Mutating a nanobody against a cellobiose PTS IIA protein

The starting design was a 113-residue nanobody modelled against a mostly helical face of its target, the IIA component of a cellobiose-specific phosphotransferase system (PTS) from Eubacteriales, or possibly one domain of it.

Target: MEMNEMVIFGIISNAGNARGFAYEAIEAAEKSEFEKADALLKEGHEAIGEAHKFQTEMIHAEAQGNHIEFNIILVHAQDHLMTAMSELNMAEKFIKLYRKMEEKCGGSK

Starting nanobody: QVQLVESGGGLVQPGRSLRLSCAASGYSIRNYILAWYRQAPGKQRELVASINNELMTLYADSVKGRFTISRDNGKNTVYLQMNSLKPEDTAVYYCNVQGKDYWGQGTQVTVSS

Modelled complex:
Amino acid sequence: MEMNEMVIFGIISNAGNARGFAYEAIEAAEKSEFEKADALLKEGHEAIGEAHKFQTEMIHAEAQGNHIEFNIILVHAQDHLMTAMSELNMAEKFIKLYRKMEEKCGGSK
Amino acid sequence: QVQLVESGGGLVQPGRSLRLSCAASGYSIRNYILAWYRQAPGKQRELVASINNELMTLYADSVKGRFTISRDNGKNTVYLQMNSLKPEDTAVYYCNVQGKDYWGQGTQVTVSS
């Protein structure tokens, strides 16, 4: 396995995990399962942390003279990471909204 | 309780095929990276294949073109299709949820005449 292949897989995959957790957290909040939603958000943030570790490995390799070949797939991996971070931030906002709705509407269905 | 149960191993002749399955219970695999590892006698456990939730795959060089990892989130199951088996593929095969300490008991694959 090449270093670039491992880094790209690691970034895309962990960002995808984070995105999945973000949407599942929103779904849990929609059902008023707020403890579950918070746990899913936590998993999402942990996945983002794992993706960043691969970025750190790439930066470290470049600093040691092991130049990382820049290509469109690596750029695509960064897009996955950035969009997943944004989606997690939005998921936090949606969960706050659902909590407020539950508080204001008394859990009426 | 999280459980991973591998199955599908066996004794086969070189050049034949096997399909391994790993059924997860107590845990949704949907948002996780799934992997197959193998451990031959006297060797360290090594990564064979990984698959993410968007079906992107990664393979060890020794199995590229012969093995295919796949997943079925609806059945909470990951698969390893092993074609053109060689004696050096002999090992216990384990599935794993990457980033978690969840391992199955393994399934033995033996390739010999």
């Amino acid at each position: 396995m090449e270093m670039n292949e491992m880094v790209i897989f690691g970034i895309i995959s962990n960002a995808g995990n984070a995105r999945g957790f973000a949407y599942e957290a929103i779904e849990a909040a929609e059902k008023s399962e707020f403890e579950k939603a918070d746990a899913l958000l936590k998993e999402g943030h942990e996945a983002i942390g794992e993706a960043h570790k691969f970025q750190t490995e790439m930066i470290h390799a470049e600093a040691q003279g092991n130049h990382i070949e820049f290509n469109i797939i690596l750029v695509h991996a960064q897009d996955h990471l950035m969009t997943a971070m944004s989606e997690l931030n939005m998921a936090e906002k949606f969960i706050k909204l659902y909590r407020k709705m539950e508080e204001k509407c008394g859990g009426s269905k | 309780q999280v459980q991973l149960v591998e199955s599908g191993g066996g004794l086969v002749q070189p050049g034949r095929s096997l399909r391994l399955s790993c059924a997860a219970s107590g845990y949704s695999i949907r948002n996780y990276i799934l992997a197959w590892y193998r451990q031959a006698p006297g060797k360290q456990r090594e990564l064979v294949a990984s698959i993410n939730n968007e079906l992107m795959t990664l393979y060890a060089d020794s199995v590229k073109g012969r093995f295919t990892i796949s997943r079925d989130n609806g059945k909470n199951t990951v698969y390893l299709q092993m074609n053109s088996l060689k004696p050096e593929d002999t090992a216990v095969y384990y599935c794993n949820v990457q980033g978690k300490d969840y391992w199955g008991q393994g399934t033995q694959v033996t390739v010999s005449s």

Numbering is sequential along each chain, not an antibody scheme. Every structure and binding outcome here was computed, not measured.

In CDR1, R30 and N31 engaged target E24, N31 and Y32 lay against target F21, and I33 covered target F9 and S13. In CDR2, N52 and N53 hydrogen-bonded to target S13 and the G16 backbone, while M56 and L58 flanked target F9. Framework residues reached target M1 and E5, and K100 in CDR3 paired with target E43.

Design 1. With R30→K and E54→S swapped in, the nanobody ended up a stronger predicted binder. K30 preserved the salt bridge to target E24. E54 had only grazed target R19 and H80, and S54 made no lasting contact, while binder N52 picked up target F9. These small shifts did not clearly explain the gain. Both mutations were kept, making this the working design.

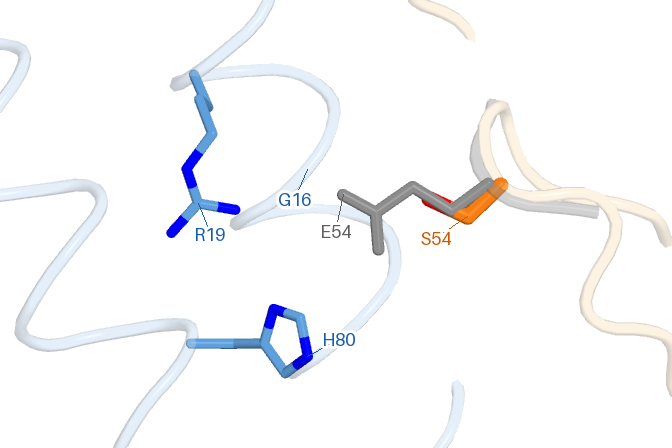
E54→S near target G16, R19 and H80, with the old side chain gray, the new one orange and target residues blue. Only one of the repeated predictions is pictured each time, with dashes for its possible hydrogen bonds; the text follows the consensus of the predictions, so the two can differ.

Design 2. Relative to the working design, M56→G made a far poorer predicted binder. Methionine had rested against target F9 and I12, and with glycine the model could not place the nanobody reliably. Losing that hydrophobic cover probably mattered, and glycine may also have loosened CDR2.

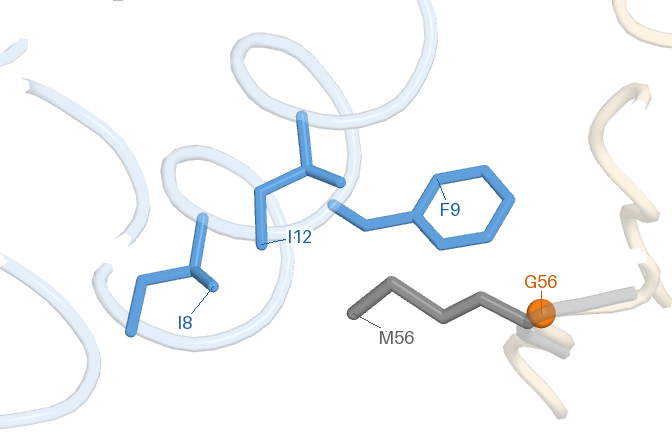
M56→G beside target I8, F9 and I12.

Design 3. Predicted affinity after Y32→T stood above that of the working design. The tyrosine's contact with target F21 gave way to a backbone hydrogen bond from T32 to target N17. Binder N31 lost its own bond to N17, and binder N52 left target F9. The smaller residue may have let CDR1 settle better against the helix. T32 was carried forward.

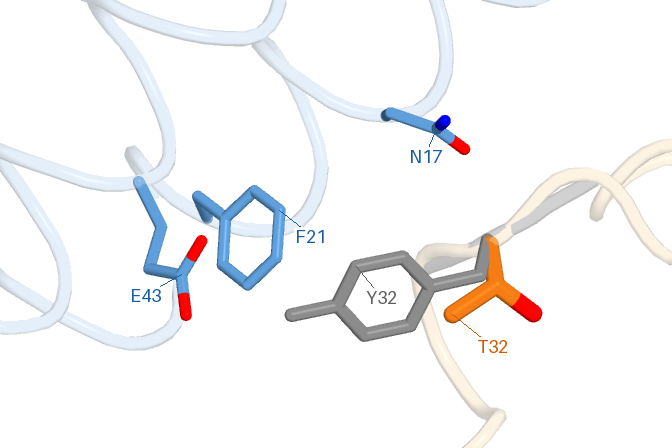
Y32→T with target N17, F21 and E43.

Design 4. Y27→A came out likely looser than the working design. Tyrosine had merely brushed target E43, yet with alanine the binder lost its N53 bond to target G16 and its K100 salt bridge to E43. The bond to target N17 also moved from T32 back to N31. Such scattered effects suggested that Y27 supported the loops' shape.

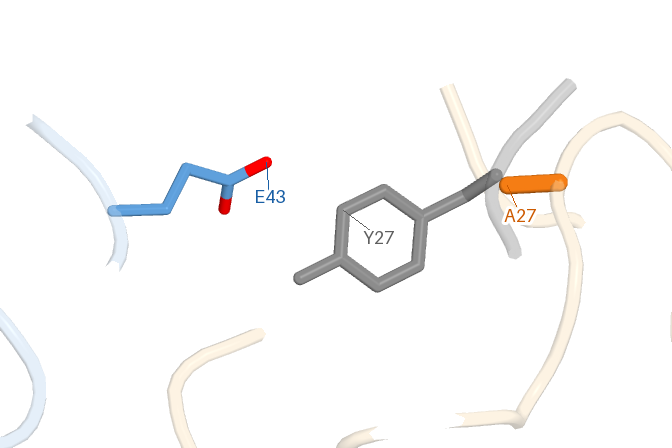
Y27→A near target E43.

Design 5. Computed binding strength for M56→L, L58→Q and Y59→Q seemed lower than for the working design. L56 held target F9 but not I12. Q58 stayed on F9 and bonded to the target E5 backbone, but left M1, as did binder L47, D61 and the marginally involved position 59. The new polar bond apparently did not repay the lost packing.

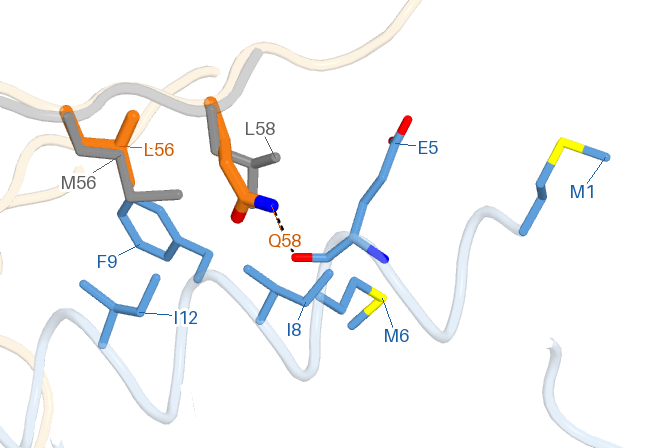
L58→Q and M56→L with target M1, E5, F9 and I12.

Design 6. Swapping in N31→Q and N53→T gave a much weaker predicted binder. Q31 reproduced the contacts with target G20, F21 and E24. T53 lost the hydrogen bond to the target G16 backbone, and binder T32 lost its bond to N17. New bonds from binder Q98 to target N14 and E50 evidently did not compensate.

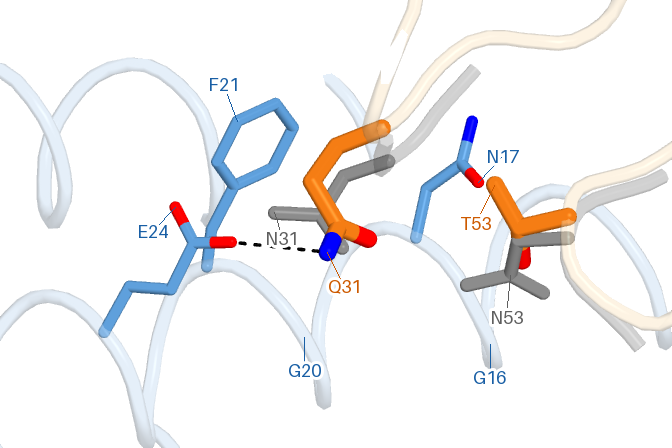
N31→Q and N53→T with target G16, N17, G20, F21 and E24.

Design 7. Against the working design, N31→S, I51→V and K100→R made a far poorer binder in the model. S31 let go of target G20, F21 and E24, while position 51 remained peripheral. K100 had paired with target E43 and E46, but R100 held only E43. Binder K30, T32 and N53 also lost their polar links, and binder D61 approached the like-charged target E5.

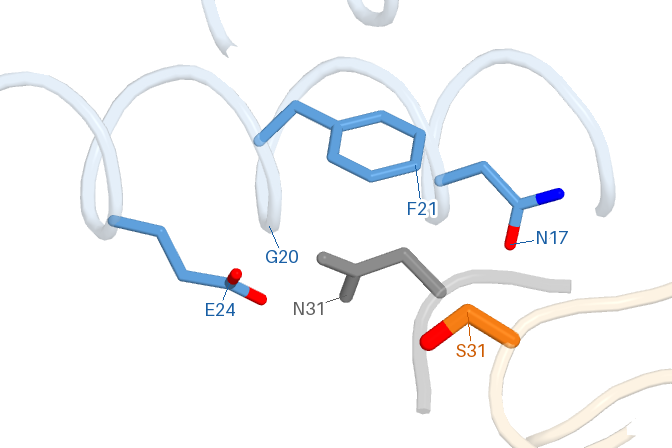
N31→S with target N17, G20, F21 and E24.

Design 8. Expected affinity after I33→M and N52→M fell far below the working design's. I33 had covered target F9, S13 and N14, and N52 had hydrogen-bonded to S13. No dependable binding geometry emerged. Two longer side chains may have crowded this close approach, and methionine could not replace the amide's bond.

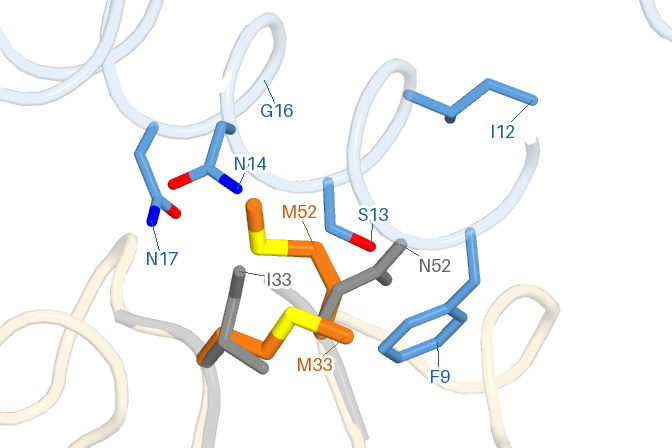
I33→M and N52→M laid onto the earlier design's pose, near target F9, S13 and N14.

Design 9. I33→S, N53→Q and M56→V came out likely much looser than the working design. The original residues had covered target F9 and I12 and bonded to the G16 backbone, and the variant's placement was uncertain. Shrinking two hydrophobic neighbors of F9 was a plausible cause, though the mutations could not be separated.

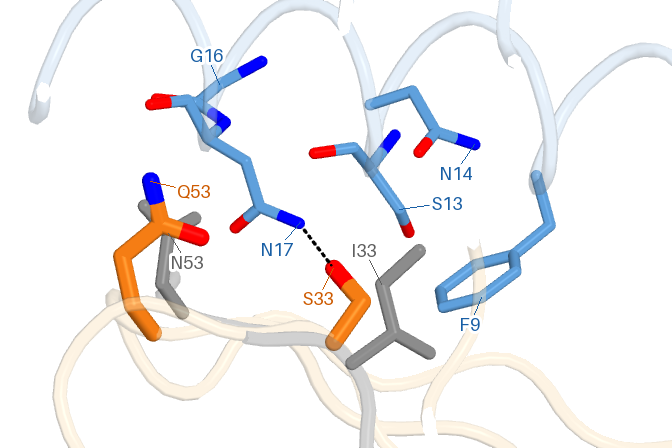
I33→S and N53→Q with target F9, S13, N14 and G16.

Design 10. Predicted binding for L58→F with K100→L looked far weaker than for the working design. Leucine 58 had lain against target M1 and F9, and K100 had paired with target E43 and E46. The model found no convincing complex. L100 could not form salt bridges, although the bulkier F58 may have contributed too.

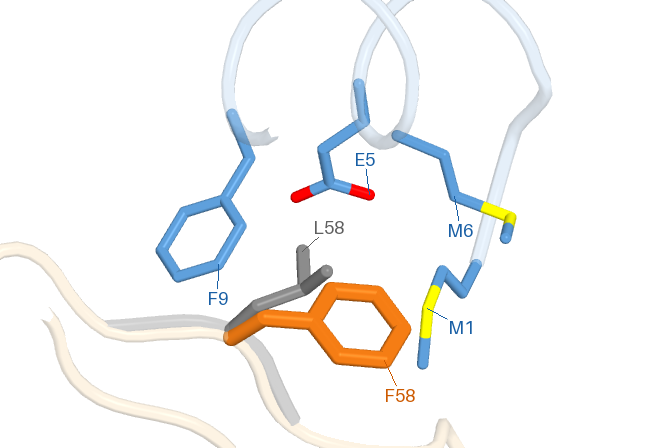
L58→F laid onto the earlier design's pose, near target M1, E5, M6 and F9.

Design 11. With T57→W and L58→R, the nanobody ended up a much weaker predicted binder. Tryptophan only skimmed target F9, as threonine had. R58 retained F9 but lost target M1, and binder L47 and D61 lost it too. A charged side chain probably suited this nonpolar patch poorly.

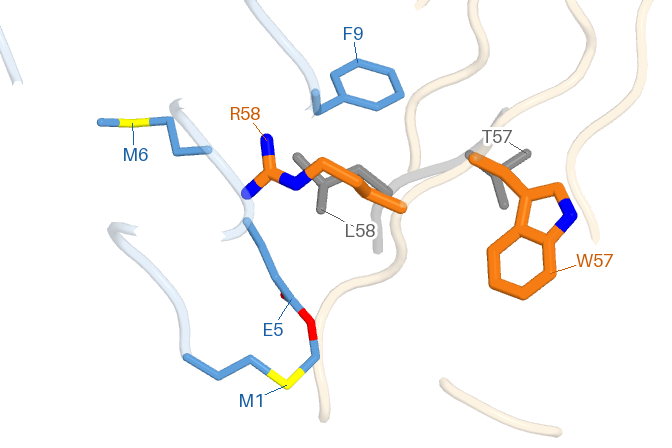
L58→R and T57→W with target M1, E5, M6 and F9.

Design 12. Relative to the working design, N31→S and Y59→L made a far poorer predicted binder. This time S31 retained target G20, F21 and E24, and position 59 still only grazed target M1. However, the binder's K30 salt bridge to E24 and T32 bond to N17 vanished, as in design 7, hinting that serine unsettled its CDR1 neighbors.

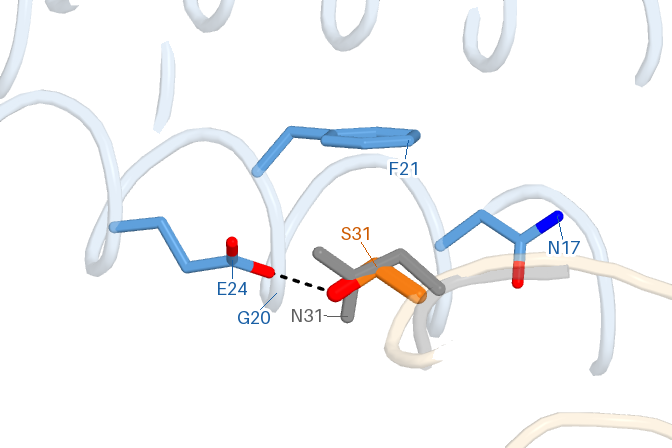
N31→S beside target N17, G20, F21 and E24.

Design 13. Computed affinity after L58→T stood below the working design's. Threonine still touched target M1 and F9, but binder D61 lost its bond to the M1 backbone. Binder N31 and N52 added contacts with target N17 and F9. The shorter, more polar side chain probably filled leucine's space less well.

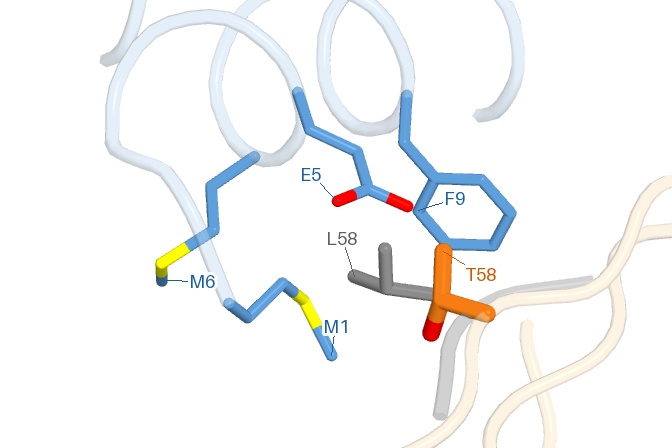
L58→T with target M1, E5, M6 and F9.

Design 14. N31→H, T32→R and M56→G came out likely far looser than the working design. H31 kept the old contacts and took over the backbone bond to target N17, R32 reached target F21 and E43, and binder Q98 bonded to target N14 and E50. But G56 lost target I12 and nearly all of F9, and binder N53 released target G16. Since M56→G had been very costly alone, it could have masked any CDR1 benefit.

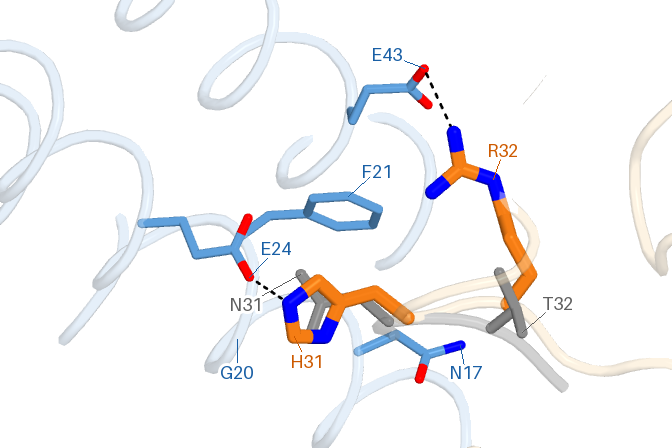
N31→H and T32→R with target N17, F21, E24 and E43.

Design 15. Modelled binding strength for L58→F and Y59→N seemed lower than for the working design. The ring lay against target E5, M6 and F9 rather than M1. N59 made no stable contact, and binder L47 also lost M1. Extra bulk apparently redirected the packing without improving it.

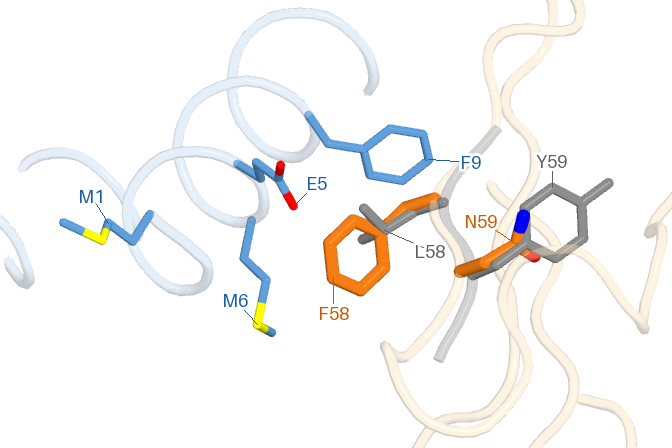
L58→F and Y59→N with target M1, E5, M6 and F9.

Design 16. Swapping in I33→N and N53→L gave a weaker predicted binder. N33 exchanged packing against target F9, S13 and N14 for a hydrogen bond to N17. L53 touched target G16 but could not bond to it through its side chain, and binder D61 lost its bond to target M1. Neither trade between polar and nonpolar chemistry was tested alone.

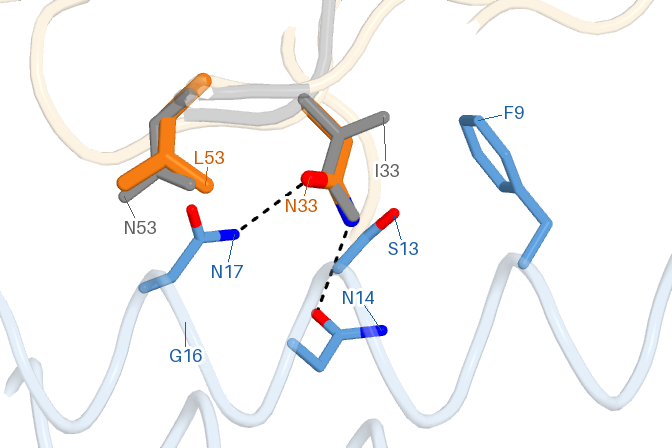
I33→N and N53→L with target F9, S13, G16 and N17.

Design 17. Compared with the working design, N52→I, M56→I and L58→I made a far poorer predicted binder. The originals had bonded to target S13 and covered M1, F9 and I12, and the variant had no trustworthy docked position. Isoleucine lacked the amide, and its branching near the backbone may have fitted badly despite its hydrophobicity.

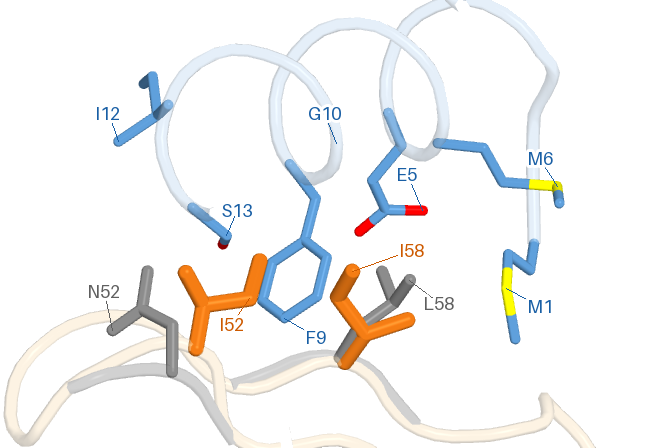
N52→I and L58→I laid onto the earlier design's pose, near target M1, F9, I12 and S13.

Design 18. Predicted affinity after N31→I, S54→E and G99→P stood above the working design's. I31 gave up the hydrogen bond to target E24 but nestled against N17, G20, F21 and E24. The restored E54 formed a salt bridge with target R19, where serine had been idle. P99 only brushed target N17 but may have stiffened CDR3. Binder K100 lost target E46, and binder D61 neared the like-charged target E5. All three mutations were kept, with the credit unresolved.

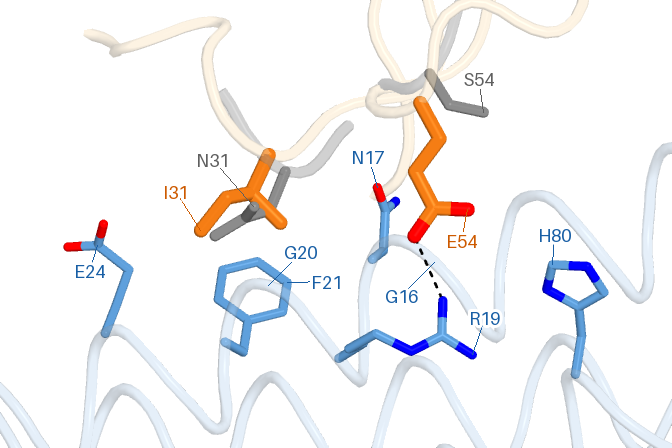
N31→I and S54→E with target N17, R19, G20, F21 and E24.

Design 18 was the best overall, with a confidently modelled interface and predicted binding far stronger than at the start. Its net mutations were R30→K, N31→I, Y32→T and G99→P.

Final nanobody: QVQLVESGGGLVQPGRSLRLSCAASGYSIKITILAWYRQAPGKQRELVASINNELMTLYADSVKGRFTISRDNGKNTVYLQMNSLKPEDTAVYYCNVQPKDYWGQGTQVTVSS

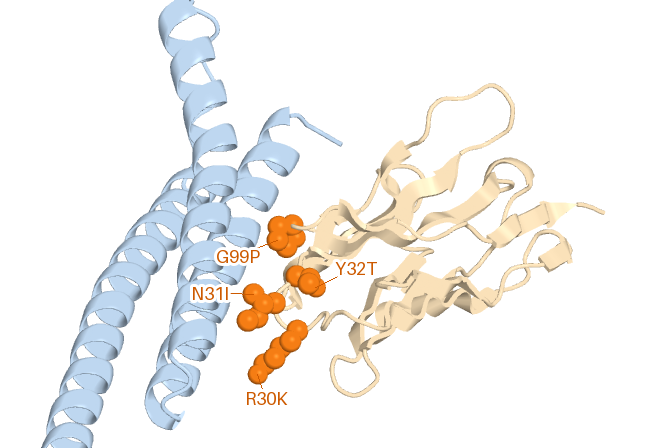
The final complex, with the target pale blue, the binder pale orange and side chains that differ from the start as orange spheres.

The predictions favored hydrophobic cover around target F9, I12 and M1, supplied by binder I33, M56 and L58. Along the helix, they favored binder N52 and N53 bonding to target S13 and G16, a small T32 whose backbone met target N17, and a nonpolar I31 over target G20 and F21. Around the edge, the best design paired binder K30, E54, K64 and K100 with target E24, R19, E5 and E43, respectively.

The clearest things to avoid were glycine at binder position 56, threonine at 58 and alanine at 27, each of which lowered predicted binding alone. Replacing binder I33, N52 or N53, or putting serine at 31, also fared poorly, but only in combinations. Extra hydrogen bonds elsewhere did not rescue designs that had lost the central packing or the bonds along the helix.